Researcher: The binder covers a largely hydrophobic stretch of beta strands and adjoining loops, edged with polar and charged side chains, on large ribosomal subunit protein bL21 from Actinomycetes.

The target sequence is: MSIQVVYAIVKAGGRQEKVSVGDVVVVDKLAGEIGDEVTLAPVMLVDGDAVTTAAADLAKSSVKAEIIGDEKGPKINILKFKNKTGFRKRQGHRAQLTAVKVTAIK

The starting design, a 94-residue minibinder, is: DEARERRIRRLKRIIERLTQIIIFLFDQEDYYERMLDYAEDRVLERARDGSRRAERALRRIERAEERIERIYDALIRIVARMLARALAAYKRAQ

Structure prediction before any mutation:
């Protein structure tokens, strides 16, 4: 059996992730509805024994994915309200994220 | 034969390790670029009305960003070539 190795490395939520067709990856919030198709930009593509890292060649490629839901990132940095001793409120941030399922890597 | 199967398993491990090294290099490049973005934001926050000191600081940050990009691009190209060779060897061994 000949197995073709096809995967991409994409930027996802401030990290690089290896993805293949069928994988779920969480990315920065996207406008759209569940079921909408989106395109992710790879930083590297592997197809069999071909490895592509040049931006001009990657521009010919695409990683297609389908929105499957919204996600919230971890809550970070909570500070108490400011008072005369110099306490300063710093609202916690939760990154707004979208879960997508990879449907094609070409 | 058994020797071929052992080579295929070894090549799979090498391919996995090289892929992880490449991911690490991209993550490190992104980390340093984010640090430089933060530094740039701090300069812009304090700069007003064409400050020459701010302009010099921004150019230093820009040069650092270009250097980071060149270094990591070179490293990624090296490891990507190693990965391509391992993938070709894997394909031949099957």
């Amino acid at each position: 059996m000949s197995i073709q190795v096809v995967y991409a490395i994409v930027k996802a939520g401030g990290r690089q992730e290896k993805v293949s067709v069928g994988d779920v990856v969480v990315v920065d919030k996207l406008a759209g509805e569940i079921g909408d198709e989106v395109t992710l930009a790879p930083v590297m593509l592997v197809d069999g024994d071909a490895v592509t890292t040049a931006a001009a060649d990657l521009a010919k490629s695409s990683v297609k994915a389908e929105i499957i839901g919204d996600e919230k990132g971890p809550k970070i940095n909570i500070l108490k309200f400011k008072n005369k001793t110099g306490f300063r409120k710093r609202q916690g941030h939760r990154a707004q994220l979208t879960a997508v399922k990879v449907t094609a890597i070409k | 034969d058994e020797a071929r199967e052992r080579r295929i398993r070894r090549l799979k491990r090498i391919i996995e390790r090289l892929t992880q090294i490449i991911i690490f290099l991209f993550d490190q490049e992104d980390y340093y670029e984010r640090m430089l973005d933060y530094a740039e934001d701090r300069v812009l926050e304090r700069a007003r009305d064409g400050s020459r000191r701010a302009e010099r600081a921004l150019r230093r940050i820009e040069r650092a960003e270009e250097r980071i990009e060149r270094i990591y691009d070179a490293l990624i190209r090296i490891v990507a070539r190693m990965l391509a060779r391992a993938l070709a060897a894997y394909k031949r061994a099957q």

How do they meet?

Modeller: On the binder's first helix, Thr19, Ile22, Ile23, Phe26, Asp27 and Asp30 line up along the target's Tyr7, Ile9, Lys11, Gln16, Val43 and Met44. On its second helix, Leu83 and Ala84 lie against target Val51, and Leu87 against target Asp49. The structures and binding effects here may be plausible, but all are computed and none is measured. Each variant is compared with its parent, the best design up to that point.

Researcher: Does arginine in place of the binder's Leu83 weaken predicted binding?

Modeller: Yes, greatly. Leu83 rests against target Val51, whereas the arginine variant has no reliable bound arrangement. A charge is probably costly to bury among these hydrophobic strand residues, so leucine stays.

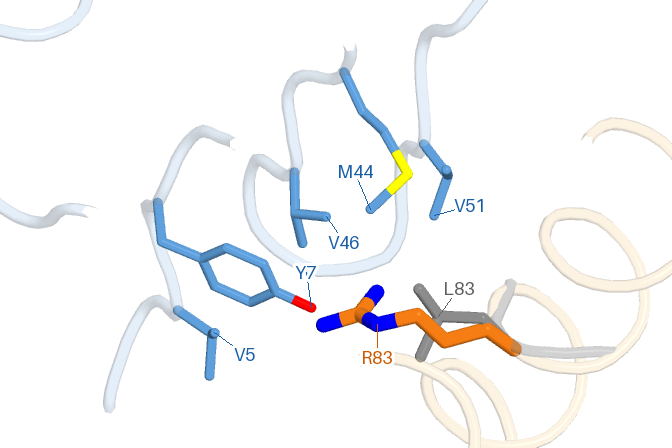
Arginine in place of Leu83, laid onto the parent's pose near target Met44, Val46 and Val51, with the old side chain gray, the new one orange and target residues blue. Each close-up shows one of several predicted models, with close polar atoms joined by dashes; the text goes by what most predictions agree on, which may be fewer bonds.

Researcher: True or false: leucine in place of the binder's Tyr90 changes predicted binding very little.

Modeller: False; it improves, and this variant becomes the parent. Tyr90 has no consistent target contact, and leucine only grazes target Val5. However, binder Leu87 now also meets target Val5 and Val46, so the smaller side chain may let the second helix settle closer.

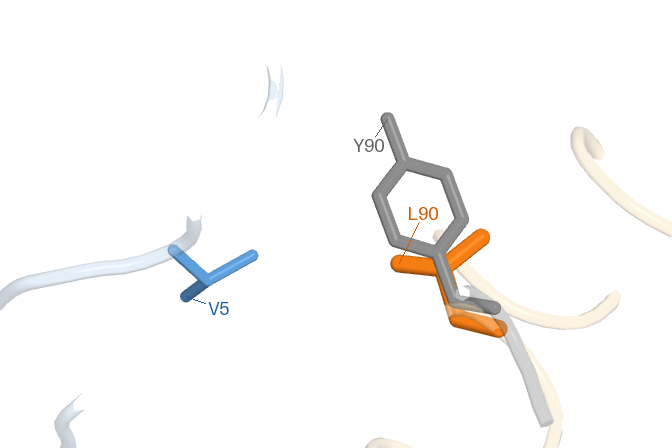
Leucine in place of Tyr90, with target Val5.

Researcher: Would you expect leucine in place of the binder's Phe26 to help it engage the target?

Modeller: Yes, it is predicted to help, and it is carried forward. Phenylalanine on the first helix touches target Gln16 and Val43; leucine touches Gln16 and Ile9, while binder Leu83 gains target Met44. A smaller, branched hydrophobic group seems to fit these strands better than the flat ring.

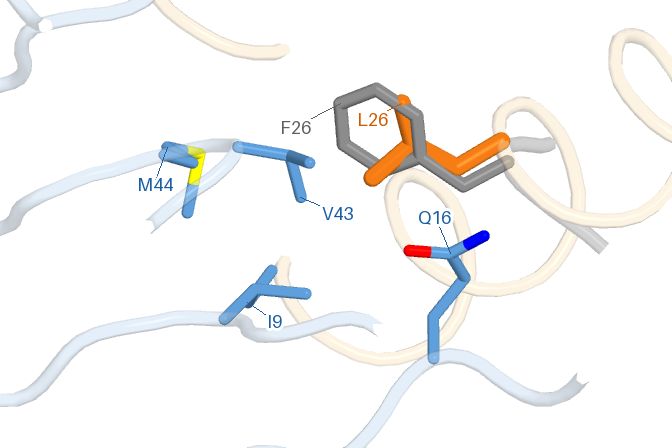
Leucine in place of Phe26, with target Ile9, Gln16, Val43 and Met44.

Researcher: Does methionine in place of the binder's Glu5 strengthen its hold?

Modeller: No, predicted binding stays roughly where it is. Neither side chain makes lasting contact with the target from this early part of the first helix, so the added hydrophobicity has no evident partner. The parent is unchanged.

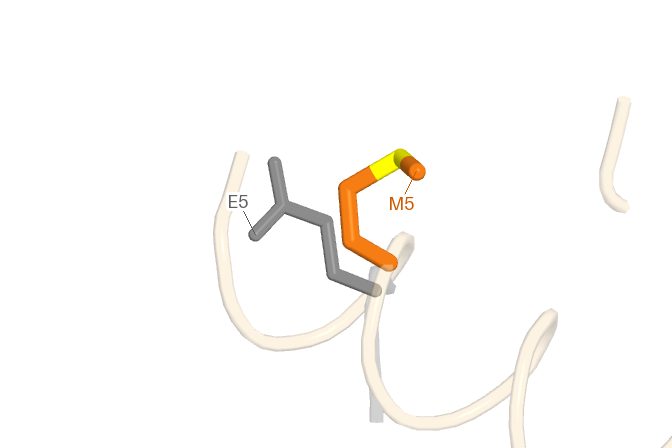
Methionine in place of Glu5, with no target residue near enough to draw.

Researcher: Is the variant with asparagine in place of the binder's Asp27 predicted to be the better binder?

Modeller: No, it is predicted to be comparable and is set aside. Both residues lie against target Gln16 and hydrogen-bond to its backbone, which suggests the negative charge is dispensable. Elsewhere, binder Gln94 gains target Ser2, while binder Leu83 loses target Met44.

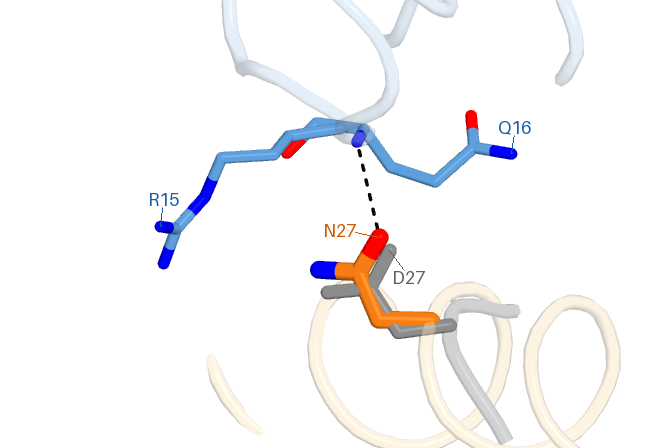
Asparagine in place of Asp27, with target Arg15 and Gln16.

Researcher: Might tryptophan in place of the binder's Ile22 be expected to bind more poorly?

Modeller: Yes, far poorer binding is expected. Ile22, on the first helix, sits against target Met44, but with tryptophan the binder finds no dependable placement. The double ring is probably too bulky to fit comfortably there, and isoleucine stays.

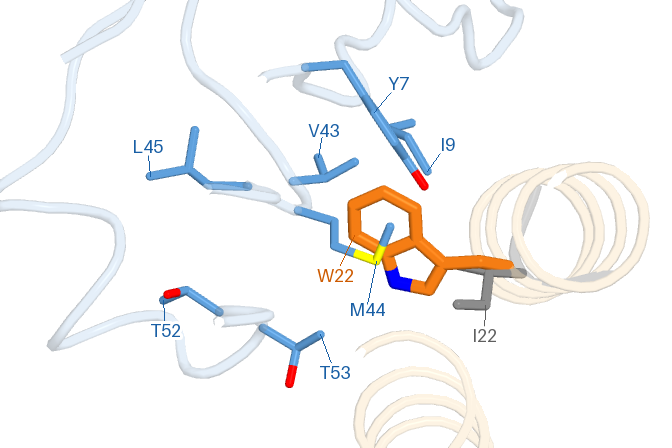
Tryptophan in place of Ile22, laid onto the parent's pose near target Ile9, Val43 and Met44.

Researcher: Does tyrosine in place of the binder's Leu87 make it a weaker binder?

Modeller: Yes, it is predicted to be weaker, so leucine stays. Tyrosine keeps contact with target Val46 and Asp49, gives up Val5, and hydrogen-bonds to Tyr7. Meanwhile binder Thr19 loses its hydrogen bond and packing with that same Tyr7, and binder Glu16 loses a salt bridge to target Lys18. The new bond seems to come at the first helix's expense.

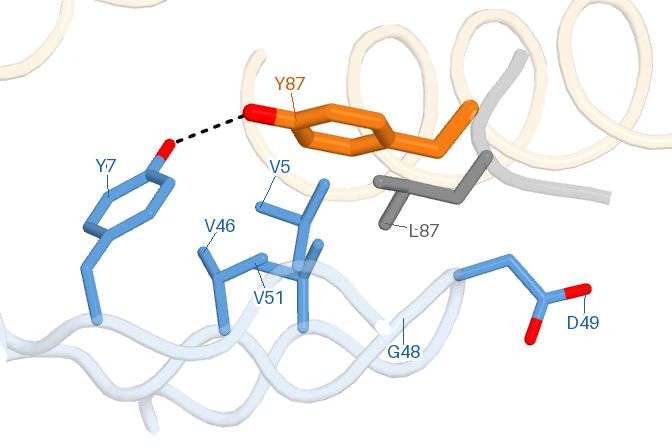
Tyrosine in place of Leu87, with target Val5, Tyr7, Val46 and Asp49.

Researcher: True or false: isoleucine in place of the binder's Leu26, together with tryptophan in place of its Leu83, changes predicted binding very little.

Modeller: False; it deteriorates sharply, and neither is kept. In the parent, Leu26 meets target Ile9 and Gln16, and Leu83 meets target Met44 and Val51. The variant has no trustworthy bound structure. Tryptophan may crowd the interface, or isoleucine's branch near the backbone may fit badly; this pair cannot tell us which matters.

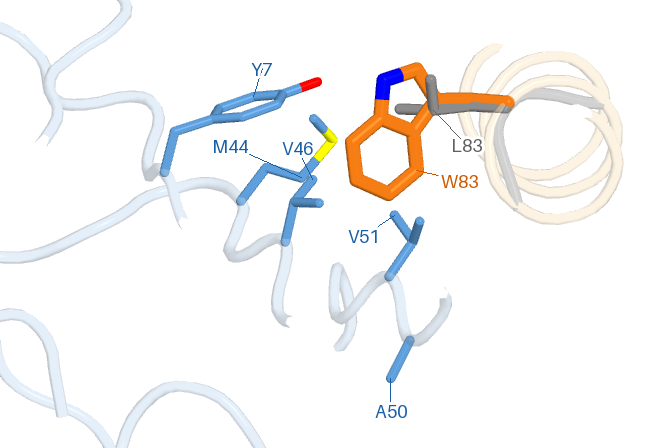
Tryptophan in place of Leu83, laid onto the parent's pose near target Met44, Val46 and Val51.

Researcher: Would you expect tryptophan in place of the binder's Ile22, with methionine in place of its Gln94, to help engagement?

Modeller: No, the pair is predicted to hinder it severely and is dropped. Ile22 contacts target Met44 and the terminal Gln94 brushes target Ile3, but the variant cannot be placed with confidence. Tryptophan alone does the same to this parent, so we learn little about methionine.

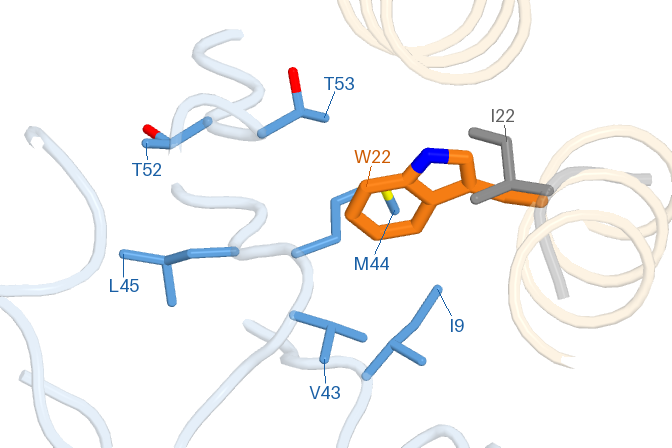
Tryptophan in place of Ile22, laid onto the parent's pose near target Ile9, Met44 and Thr53.

Researcher: Does tryptophan in place of the binder's Ala80 strengthen its hold?

Modeller: No, predicted binding gets much weaker, and alanine stays. From the second helix, Ala80 only skims target Val51 and Thr53. With tryptophan no convincing complex emerges, suggesting that such light contact does not mean there is room for a large ring.

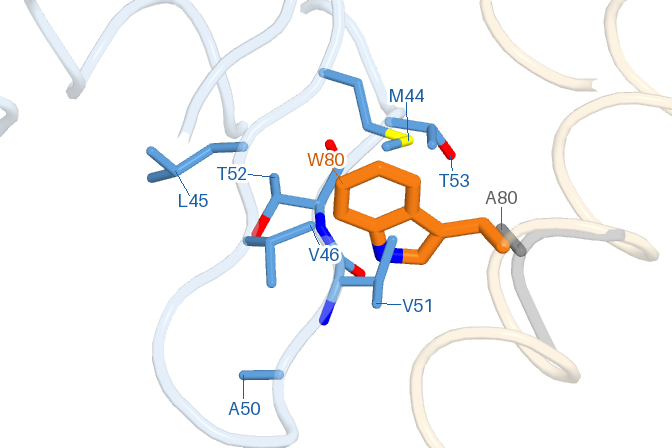
Tryptophan in place of Ala80, laid onto the parent's pose near target Val51, Thr52 and Thr53.

Researcher: Is the variant with leucine in place of the binder's Lys12 predicted to be the better binder?

Modeller: Yes, it is predicted to be better and becomes the parent. Lys12, on the first helix, has no regular partner on the target, while leucine lightly touches target Ile3. Binder Gln94 now lies against target Ser2 and Ile3 and hydrogen-bonds to the Ile3 backbone, although binder Leu83 loses target Met44. A hydrophobic neighbour may help hold the target's N-terminal segment in place.

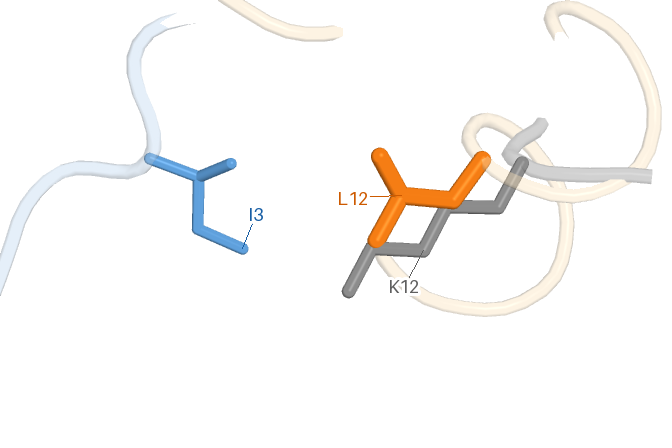
Leucine in place of Lys12, with target Ile3.

Researcher: Might phenylalanine in place of the binder's Ala80 be expected to bind more poorly?

Modeller: Yes, poorer binding is expected, so alanine stays. The faint contacts with target Val51 and Thr53 give way to firmer contact with Thr53, and binder Leu83 regains target Met44. Those gains do not explain the decline, but together with the tryptophan result it suggests that this position tolerates bulk poorly.

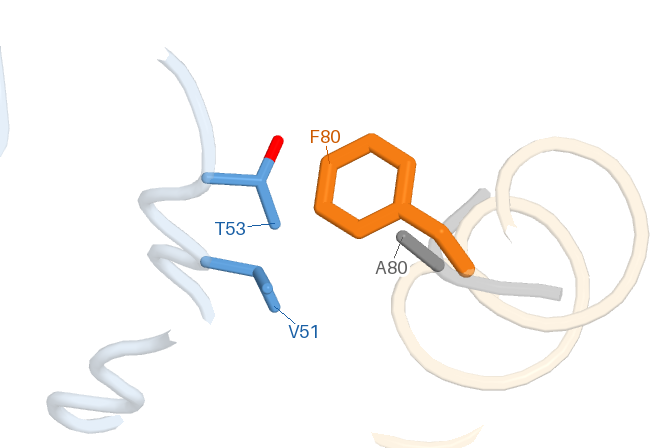
Phenylalanine in place of Ala80, with target Val51 and Thr53.

Researcher: Does valine in place of the binder's Ile22 make it a weaker binder?

Modeller: No, predicted binding is essentially unchanged, and the parent stands. Valine keeps target Met44 and adds Ile9. Binder Asp27 also gains a salt bridge to target Arg15, and binder Leu83 touches target Met44, with no net benefit. Either compact, branched side chain appears to suit the site.

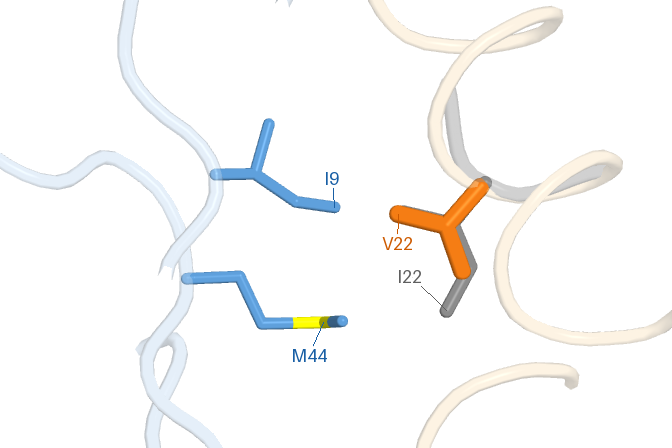
Valine in place of Ile22, with target Ile9 and Met44.

Researcher: True or false: methionine in place of the binder's Leu87 changes predicted binding very little.

Modeller: False; it deteriorates greatly, and leucine stays. Methionine touches target Val5, Val46 and Asp49 just as leucine does, and adds Gly48, so the contacts do not account for the drop. Leucine's branched shape may matter more than hydrophobicity alone.

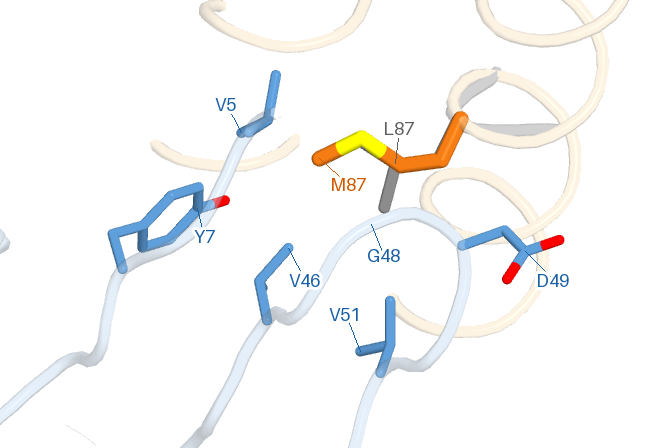
Methionine in place of Leu87, with target Val5, Val46, Gly48 and Asp49.

Researcher: Would you expect tyrosine in place of the binder's Arg42 to help engagement?

Modeller: No, predicted engagement seems unaffected, and arginine is retained. This part of the first helix lies away from the interface, and neither residue has a steady partner on the target.

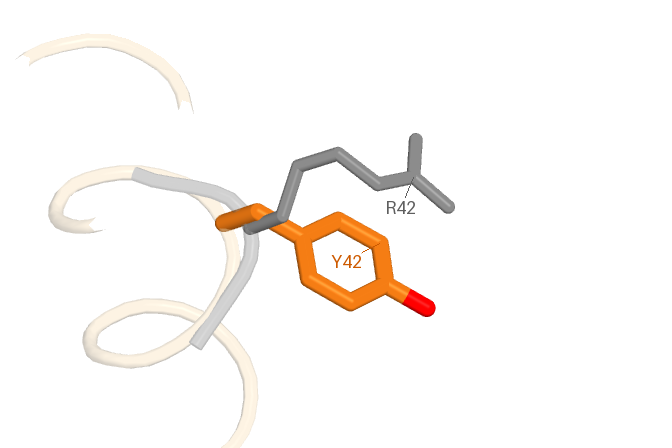
Tyrosine in place of Arg42, with no target residue near enough to draw.

Researcher: Does asparagine in place of the binder's Asp27, with arginine in place of its Leu44, strengthen its hold?

Modeller: Yes, predicted binding strengthens, and both mutations enter the parent. Asn27 preserves the contact and backbone hydrogen bond with target Gln16, while binder position 44 has no stable target contact before or after. The contacts therefore leave the gain unexplained. Asparagine alone is neutral in an earlier parent, which hints at a role for arginine, perhaps through the helix surface or overall charge, but no variant isolates it.

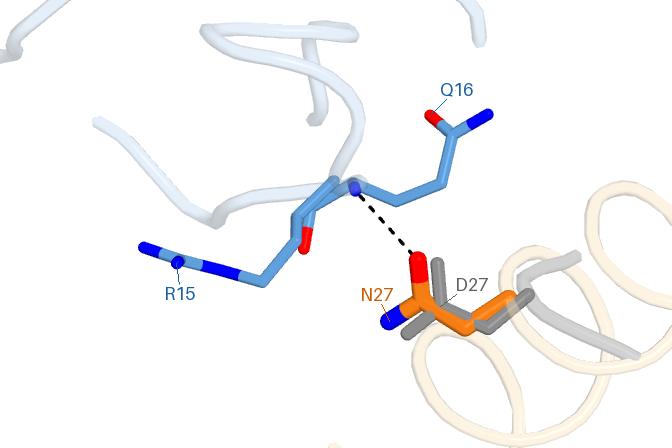
Asparagine in place of Asp27, with target Arg15 and Gln16.

Researcher: Is the variant with glutamine in place of the binder's Glu29 predicted to be the better binder?

Modeller: No, it is predicted to be comparable and is not adopted. Neither side chain on the first helix consistently reaches the target, so removing the charge probably matters little. Binder Ile23 picks up target Lys18 without evident benefit.

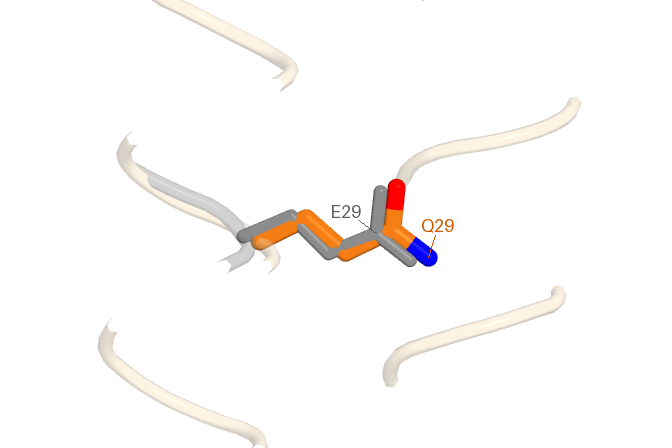
Glutamine in place of Glu29, with no target residue near enough to draw.

Researcher: Might phenylalanine in place of the binder's Leu87 be expected to bind more poorly?

Modeller: Yes, much poorer binding is expected, and leucine stays. The ring retains target Val5, Val46 and Asp49 and reaches Tyr7 and Gly48 too, but binder Lys91 loses its salt bridge to target Asp49. That loss may contribute, though the tyrosine and methionine results point to a broader preference for leucine's shape.

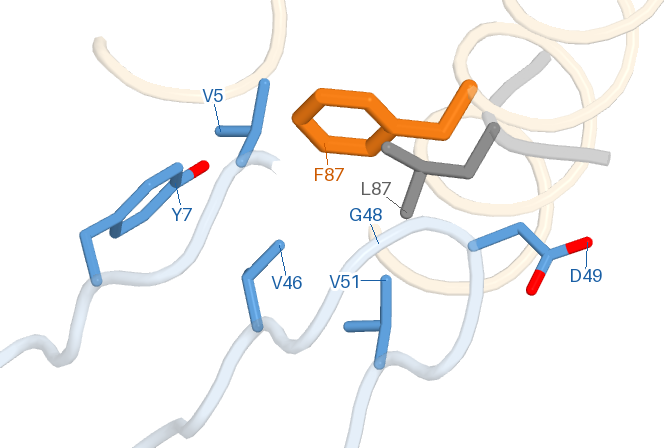
Phenylalanine in place of Leu87, with target Val5, Tyr7, Val46, Gly48 and Asp49.

Researcher: Does tryptophan in place of the binder's Ile22 make the current parent a weaker binder?

Modeller: Yes, it is predicted to be far weaker, and isoleucine stays. This time a bound structure is available: tryptophan keeps target Met44 and spreads to Ile9 and Thr53, while binder Ala84 loses target Val51. The ring may be wedging the second helix away from the strands.

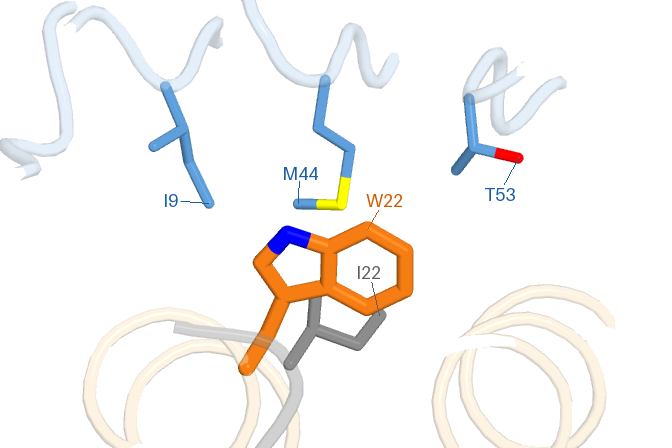
Tryptophan in place of Ile22, with target Ile9, Met44 and Thr53.

Researcher: Which design comes out best overall?

Modeller: The one with leucine in place of Lys12, Phe26 and Tyr90, asparagine in place of Asp27 and arginine in place of Leu44. It is predicted to bind far better than the starting design, with a confidently modelled interface.

Its sequence is: DEARERRIRRLLRIIERLTQIIIFLLNQEDYYERMLDYAEDRVRERARDGSRRAERALRRIERAEERIERIYDALIRIVARMLARALAALKRAQ

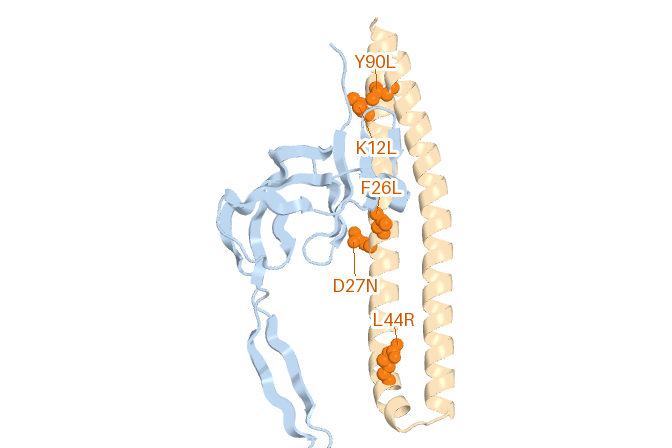
The whole final complex, with the target pale blue, the binder pale orange and side chains that differ from the start as orange spheres.

Researcher: What does this target want from a binder?

Modeller: The predictions favor compact, branched hydrophobic side chains over its strands. On the first helix, that means isoleucine or valine at 22 against target Met44, with Ile23 and Leu26 over target Ile9 and Gln16. On the second, Leu83 and Ala84 cover target Val51, alanine suits position 80, and leucine outdoes every alternative tried at 87, against target Val5, Val46 and Asp49. Leucines at binder positions 12 and 90 are favored near the target's N-terminal segment.

Polar contacts surround this core. Binder Thr19 hydrogen-bonds to target Tyr7, asparagine or aspartate at 27 to the target's Gln16 backbone, and Gln94 to its Ile3 backbone. Binder Glu16, Asp30 and Lys91 form salt bridges with target Lys18, Lys11 and Asp49 respectively, though none of these binder residues is mutated to test its worth.

The predictions argue against a positive charge at binder position 83, tryptophan at 22, aromatic rings at 80 and 87, and methionine at 87. On this surface they favor a side chain that fits over one that simply touches more of the target.